# Designing a minibinder against an AMP-binding enzyme from Actinomycetes

Target, an AMP-binding enzyme from Actinomycetes: MDDRGYLHVVDRIKDVIVTGAENVFSSEVDGVLAAHPAVAGCAVIGLPDGQWGERVHAVVVLAQGAGVTADELRGFCRDRLAGYKVPRTVEFADALPVSAAGKVLKRQLRDERR

Starting binder: NRFRRAIRLIRRVLRNPRRASEAALERMFEVLRDLLDDALDEEDEEEAREALELRHRTFRAIRRAANQ

The two are predicted to dock like this:
């Protein structure tokens, strides 16, 4: 938050996903997934998709000992988000790439999956 | 600058997108992702908004080509 208390367009569209004719702000979907008790970490990104331009894709790190399926996580999102924002695909990973400041490097995740 | 040069070429294609192949438009859609990422990294609000707008226009062109 800047010291003037306003949001820049840049902050609103960071890591935006263009899927079909819609914008999906990946941070909104991140927040929903992070609320699931089985999720230790997550990163929502846009990946190329032949039908949608981009599809909403979630990379999820499960809490130790947790078991949840992709379909269960998609259902959790469906209950809390408009349908077009729900990840079409979910991938489970051991870790997410993070910066020195601890922020998930979503551009790197996308580049790795090109 | 490099952003401006890329945007000018993309806008030229978008003036008559039927002349471009679907594959070319798809590549352009991905180039615009990179331009958007670059603009956001530089905190350039005007460039980010422009790249995002053109991503939407490019997707509409791709959809139109797929239907015809």
């Amino acid at each position: 938050m800047d010291d003037r208390g306003y949001l820049h367009v840049v902050d609103r569209i960071k890591d935006v996903i263009v899927t079909g004719a819609e914008n999906v702000f990946s941070s909104e979907v991140d927040g929903v997934l992070a609320a699931h008790p089985a999720v230790a970490g997550c990163a929502v990104i846009g990946l190329p998709d032949g039908q949608w331009g981009e599809r909403v894709h979630a990379v999820v790190v499960l809490a130790q000992g947790a078991g949840v399926t992709a379909d269960e996580l998609r259902g959790f999102c469906r209950d809390r988000l408009a349908g077009y924002k729900v990840p079409r695909t979910v991938e489970f990973a051991d870790a997410l790439p993070v910066s020195a400041a601890g922020k998930v490097l979503k551009r790197q995740l996308r580049d790795e999956r090109r | 600058n490099r952003f401006r040069r890329a945007i000018r070429l993309i806008r030229r294609v978008l003036r008559n997108p039927r002349r471009a192949s679907e594959a070319a438009l798809e590549r352009m859609f991905e180039v615009l992702r990179d331009l958007l990422d670059d603009a956001l990294d530089e905190e350039d609000e005007e460039e980010a908004r422009e790249a995002l707008e053109l991503r939407h226009r490019t997707f509409r062109a791709i959809r139109r080509a797929a239907n015809q």

All structures and binding effects described here are computed, and however plausible they seem, none has been measured.

## The hydrophobic surface around target V16 and V18

The first mutant carries F29M, on binder helix 2, and it scores below the starting design, which remains the current lead. In that design, F29 lies against V18, G53 and E54 of the target. With methionine there, the model cannot place the binder confidently. Methionine is hydrophobic too, but it is slender and flexible, so the site probably favors the broad, rigid face of the ring.

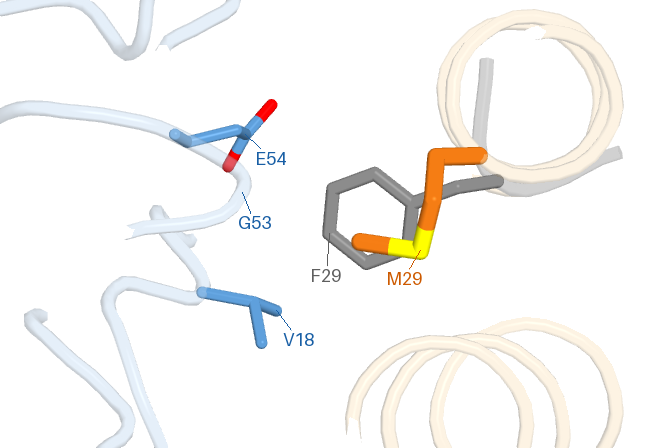
F29M beside target V18, G53 and E54, with the old side chain in gray, the new one in orange and the target's residues in blue. The close-ups each come from a single predicted structure, whose polar contacts are dashed; some don't hold up in repeat predictions, and the text doesn't count them.

With L52M, on binder helix 3, the modelled interface deteriorates. Leucine touches both I13 and V16 of the target, whereas methionine keeps only V16. Other contacts shift as well: binder R33 and L40 reach target D15 and binder R49 meets target I13, while F29, E30 and E45 each give up a target contact. The branched leucine may seat the helix better than an unbranched chain can.

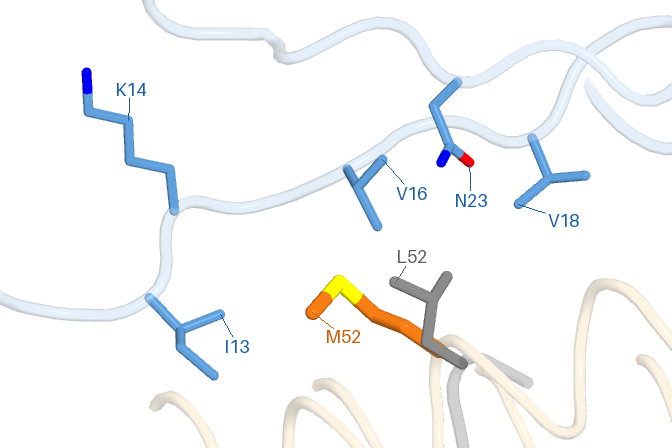
L52M with target I13, K14, V16, V18 and N23.

F29S is predicted to be severely damaging. The ring that covers target V18, G53 and E54 gives way to a small polar group, and no reliable binding pose emerges. Serine fares worse than methionine, which suggests that nonpolar bulk is part of what this position needs.

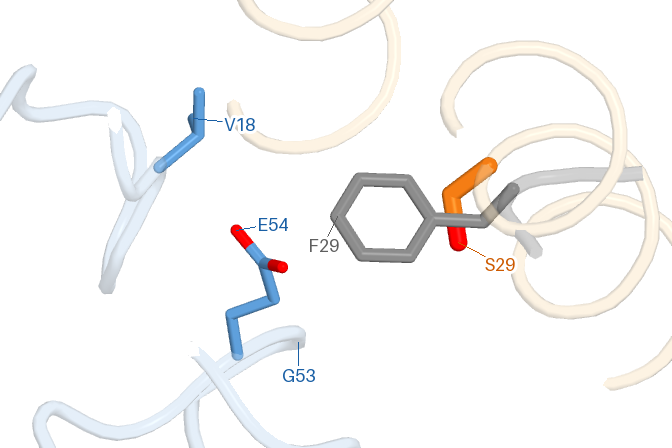
F29S next to target V18, G53 and E54.

The next mutant combines L40W, E45Q and H56R, and it comes out far behind in the prediction. In the current lead, L40 rests on target V10, I13 and K14, and E45 on target V9 and V10. H56 touches target V18 and forms a hydrogen bond with target N23. The mutant has no dependable pose. Tryptophan could crowd the leucine's site, or arginine could spoil the histidine's polar contact, but the blame cannot be assigned to any one edit.

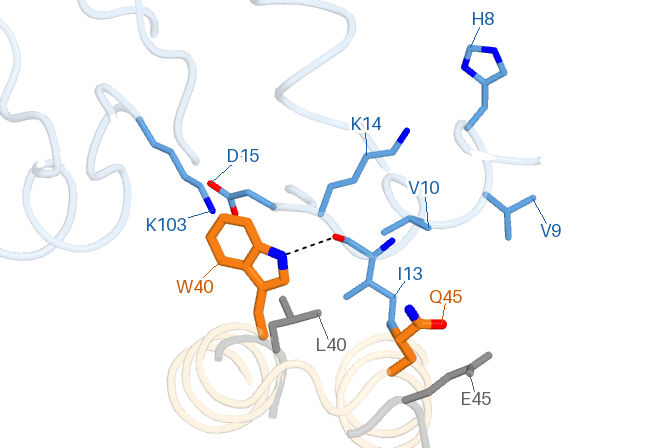
L40W and E45Q among target H8, V9, V10, I13, K14, D15 and K103.

## The charged contacts around target E54, R107 and R110

Together, R33T, R49L and R55W are predicted to destabilize the complex greatly. Binder R33 normally makes a hydrogen bond to the backbone of target V16 and a salt bridge with target E54. Binder R55 also pairs with E54, while R49 only grazes target V9 and I13. The mutant's placement is too uncertain to read new contacts from. It removes both of E54's charged partners, but it also adds a bulky ring, so the cause remains open.

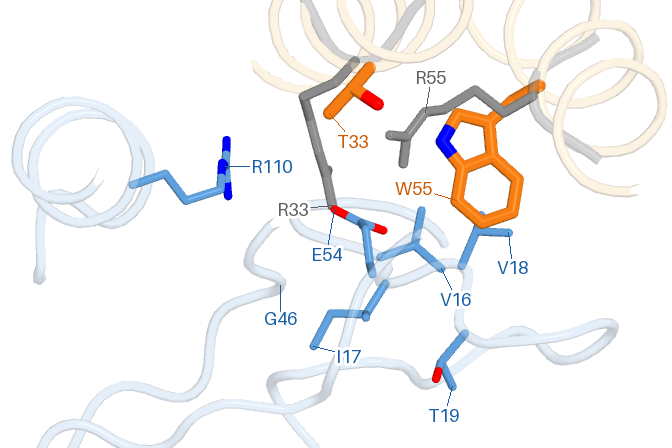
R33T and R55W, laid onto the earlier design's pose, with target V16, I17, V18, T19, G46, E54 and R110.

R33E alone scores far below the current lead, and the model finds no convincing pose for it. One might expect an acid to suit this spot, since R33 sits against the like-charged R110 of the target. However, glutamate cannot donate a hydrogen bond to the backbone of target V16, and it would repel target E54. The arginine's polar partnerships apparently outweigh the cost of a positive neighbor.

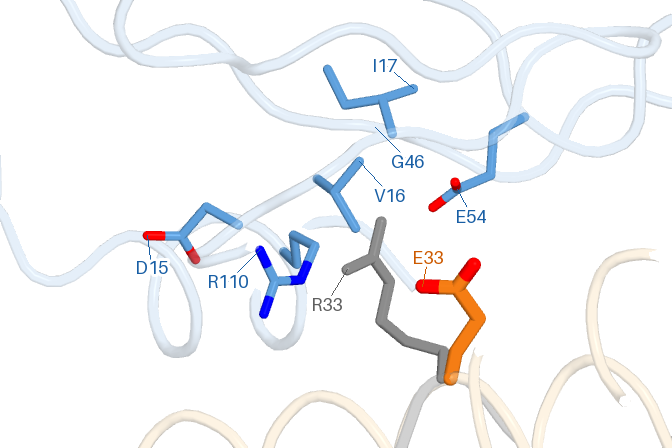
R33E, laid onto the earlier design's pose, with target D15, V16, I17, G46, E54 and R110.

One helical turn along, D37S is predicted to be damaging. Binder D37 forms salt bridges with R107 and R110, which lie on a helix of the target. Serine is neutral and shorter, and with it the binding pose becomes uncertain. A negative charge placed between these arginines probably helps to hold binder helix 2 in position.

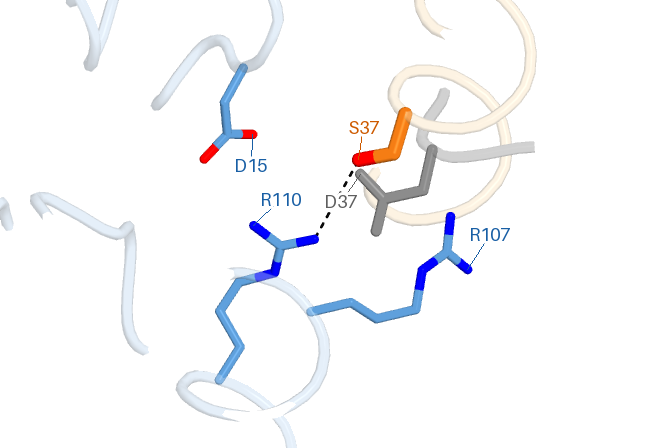
D37S near target D15, R107 and R110.

E30D is predicted to be tolerated, scoring about level with the current lead, and is not carried forward. Binder E30 leans on target P48, which the shorter aspartate hardly reaches. The charge is preserved, and the contact with the proline seems to contribute little.

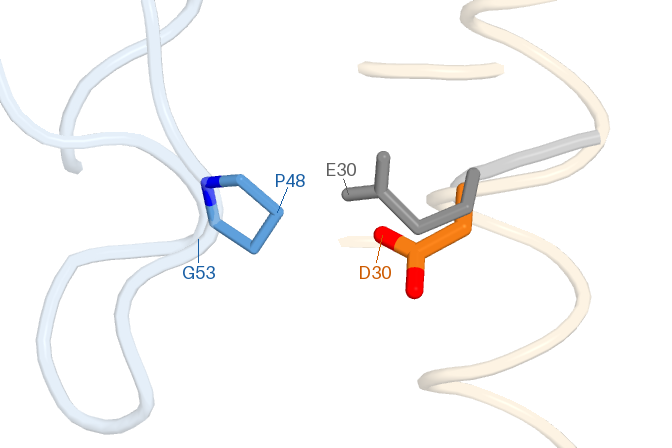
E30D with target P48 and G53.

With R55M, on binder helix 3, the modelled interface improves, and this mutant becomes the current lead. The arginine lies along target E54 and forms a salt bridge with it, whereas methionine settles against target V18. Binder E30 also leaves target P48, and binder R33 no longer presses on target R110.

A salt bridge is not automatically an asset, because charged groups must shed water to pair up. Target E54 still has binder R33 as a partner, so position 55 may be more useful extending the hydrophobic cover over V18.

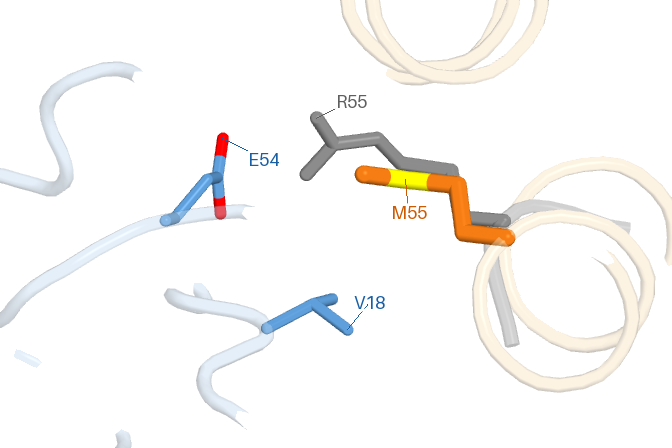
R55M beside target V18 and E54.

## The aromatic contacts near target G53

F29W comes out far behind the current lead in the prediction. Tryptophan touches the same target residues as phenylalanine, V18, G53 and E54, so the local contacts do not explain the drop. Farther away, binder D37 comes near the like-charged target D15, binder E43 pairs with target K14, and binder R49 loses target V9. The larger ring may be nudging the whole binder. Taken with the methionine and serine mutants, this suggests a site closely matched to phenylalanine.

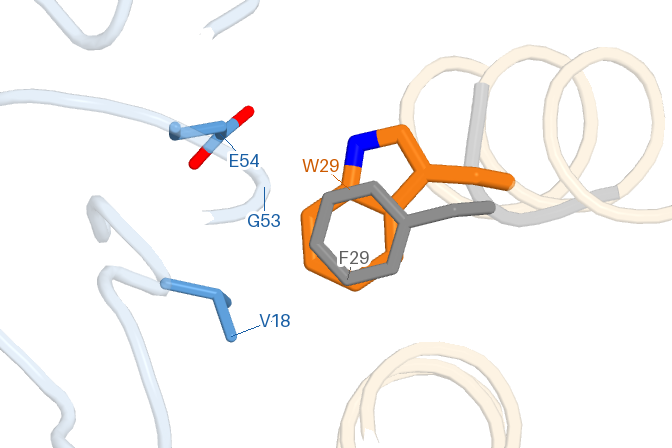
F29W against target V18, G53 and E54.

The same exchange on helix 3, F59W, leaves the prediction essentially unchanged and is not adopted. F59 sits on target G20, W52 and G53. Tryptophan keeps these contacts, extends to target Q51 and forms a hydrogen bond with the backbone of G20. There seems to be room for a larger ring here, although the added contacts bring no clear predicted gain.

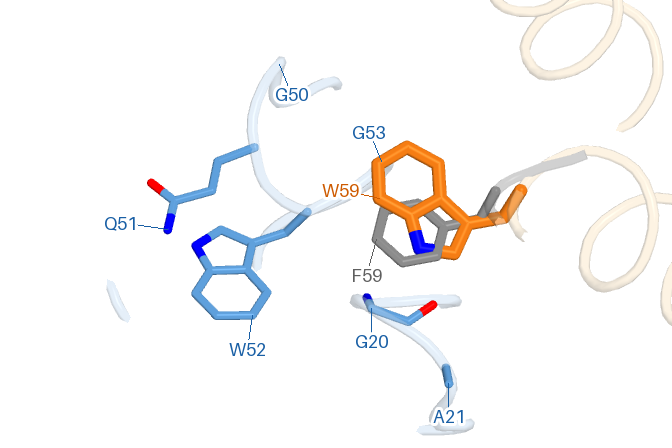
F59W with target G20, A21, G50, Q51, W52 and G53.

## The turn between helices 2 and 3

E45P, near the start of binder helix 3, is predicted to destabilize the complex sharply. Glutamate here lies by target V10, and with proline the binder has no well-defined pose. Proline restricts the backbone and lacks an amide hydrogen, so it may distort the way this helix begins. It also has little reach toward the target.

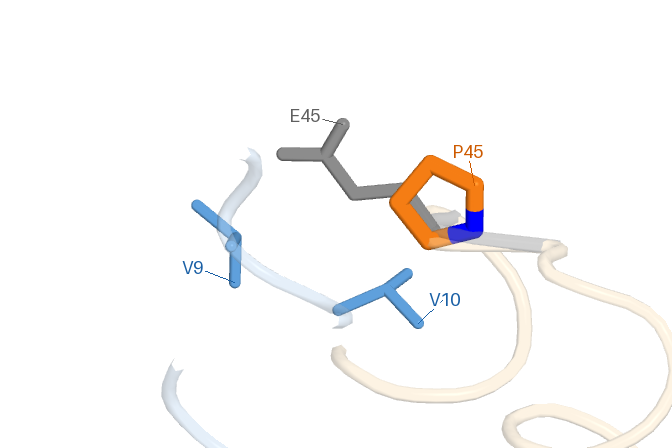
E45P, laid onto the earlier design's pose, with target V9 and V10.

D41E, toward the end of binder helix 2, scores about the same as the current lead and is set aside. Both acids form a salt bridge with target R107. The longer glutamate also lies against that arginine, while binder E45 loses touch with target V10. Either length appears able to deliver the charge.

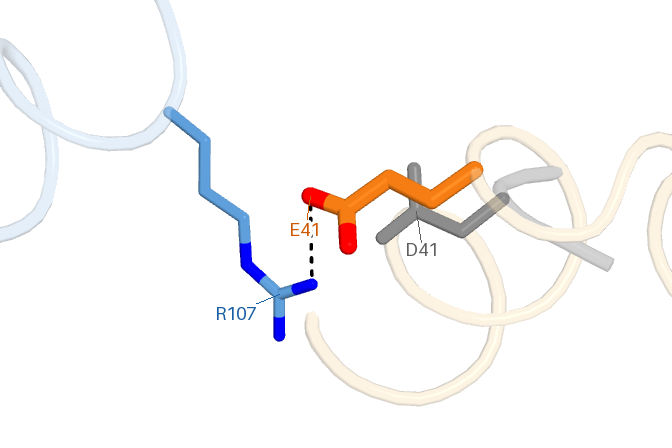
D41E facing target R107.

E43G, in the binder's connecting loop, is predicted to be tolerated but brings no gain, so the current lead keeps E43. The glutamate rests on target V10, and glycine makes no lasting contact with the target. That peripheral contact seems dispensable, and loops generally accept glycine more readily than helices do.

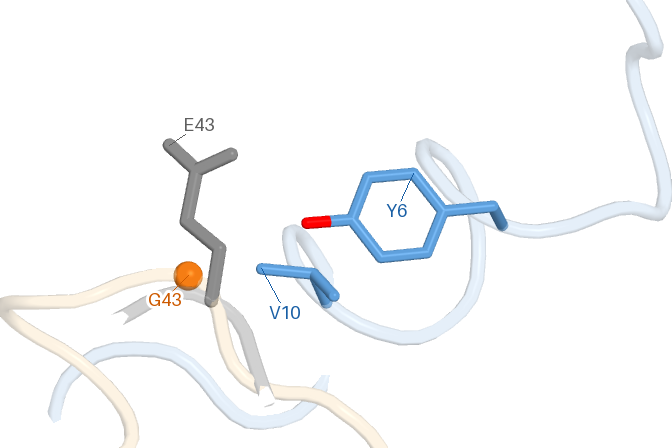
E43G near target Y6 and V10.

## The supporting scaffold and the rim of the interface

L9A, on binder helix 1, is predicted to be advantageous and joins R55M in the current lead. Neither leucine nor alanine has a steady contact with the target, so the interface offers no direct explanation. Alanine favors helices, and the smaller side chain could alter how the binder's own helices fit together, but that is conjecture.

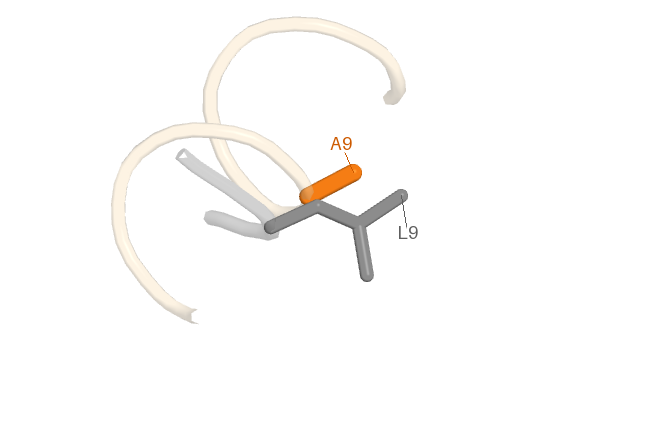
L9A, with no target residue close enough to be drawn.

A mutant with E22Q, D41E and F59W scores above the current lead and replaces it, bringing all three edits forward. Binder position 22 stays clear of the target before and after. E41 keeps the salt bridge with target R107 and lies against it, and W59 covers target Q51, W52 and G53 but leaves G20. Binder L52 now reaches target N23 and binder H56 reaches target A21, although binder D37 sits near the like-charged target D15.

D41E and F59W each made little difference alone in the previous lead. The predicted gain could come from E22Q, which removes a negative charge, or from the combination, and these mutants cannot separate the two.

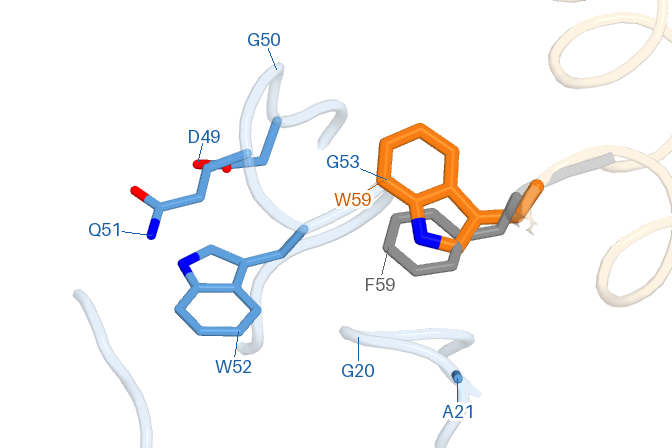
F59W with target G20, A21, D49, G50, Q51, W52 and G53.

With D37E, R49K and W59F together, the modelled interface deteriorates greatly. E37 still touches target R107 but keeps a salt bridge only with target R110. K49, like the arginine before it, merely brushes the target. F59 regains target G20 and gives up Q51. Binder E30 returns to target P48, while the recent contacts of binder L52 with N23 and binder H56 with A21 disappear.

Phenylalanine at 59 served earlier leads adequately, so a plausible suspect is the longer acid at 37, which no longer pairs with both arginines. That edit is not tested alone, however.

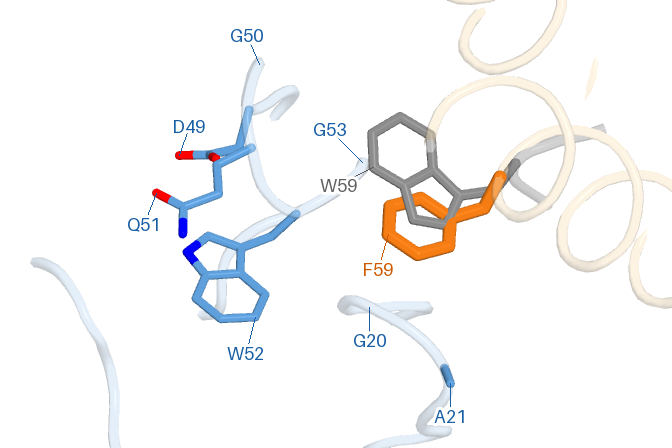
W59F with target G20, A21, D49, G50, Q51, W52 and G53.

## The target loop around R12 and I13

E45Q on its own is predicted to stabilize the complex, and it enters the current lead. By this stage, binder E45 only skims target V10 and I13. Glutamine lies against target R12 and I13 and forms a hydrogen bond with the backbone of I13, and binder R49 also closes onto I13.

The two side chains are nearly the same size, but an amide can donate a hydrogen bond where a carboxylate cannot, which probably explains the difference. This edit was also part of the poorly scoring mutant with L40W and H56R, a reminder that a combination can hide a useful change.

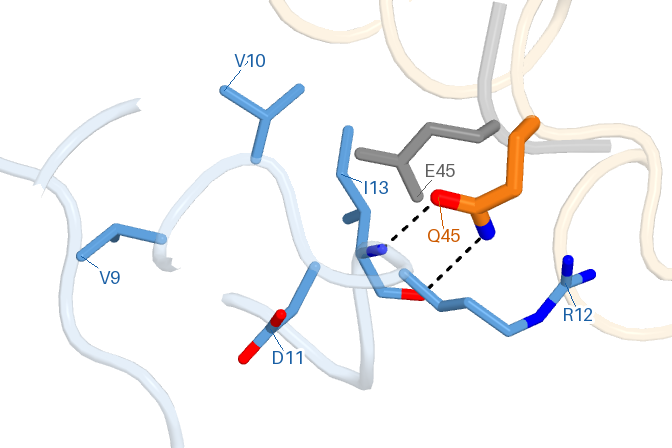
E45Q with target V9, V10, D11, R12 and I13.

Q45F scores far below the current lead, so glutamine stays. Phenylalanine makes only glancing contact with target V10 and I13. The backbone hydrogen bond and the contact with target R12 are gone, and binder R49 loses its hold on I13. Despite the hydrophobic residues nearby, this position seems to reward a well-placed polar group more than nonpolar bulk.

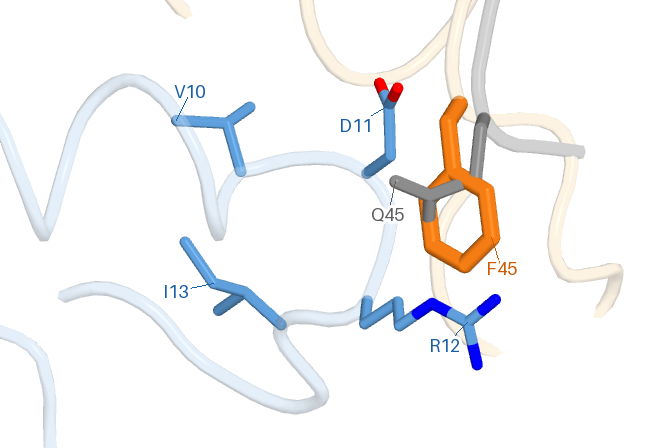
Q45F with target V10, D11, R12 and I13.

## The complex as a whole

The best design carries L9A, E22Q, D41E, E45Q, R55M and F59W. It comes out far ahead of the starting binder in the prediction, and its interface is modelled with confidence.

Final binder: NRFRRAIRAIRRVLRNPRRASQAALERMFEVLRDLLDDALEEEDQEEAREALELMHRTWRAIRRAANQ

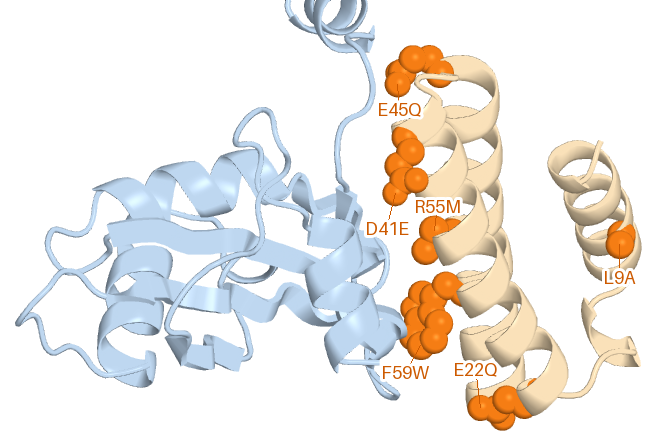
The whole final complex, with the target in pale blue, the binder in pale orange and the side chains that differ from the start as orange spheres.

## What this target wants from a binder

The predictions favor hydrophobic cover over target V16, V18 and G53, supplied by binder helices 2 and 3. Position 29 does best with phenylalanine, position 52 prefers leucine to methionine, and position 55 prefers methionine to arginine. Position 59 accepts either phenylalanine or tryptophan against target W52 and G53. Binder L40 and H56 keep their contacts with target I13 and N23 respectively, though neither is tested alone.

Around that surface, the predictions favor specific polar partners. Arginine at binder position 33 links the backbone of target V16 to target E54. Aspartate at 37 pairs with target R107 and R110, supported by D38 and by either acid at 41. Glutamine at 45 supplies a hydrogen bond to the backbone of target I13. Binder positions 30 and 43 appear more forgiving, and alanine at 9 is favored for reasons the contacts do not reveal.

The changes to avoid, by these predictions, are a smaller, more flexible or larger side chain at 29, charge reversal at 33, loss of the acid at 37, and proline or phenylalanine at 45.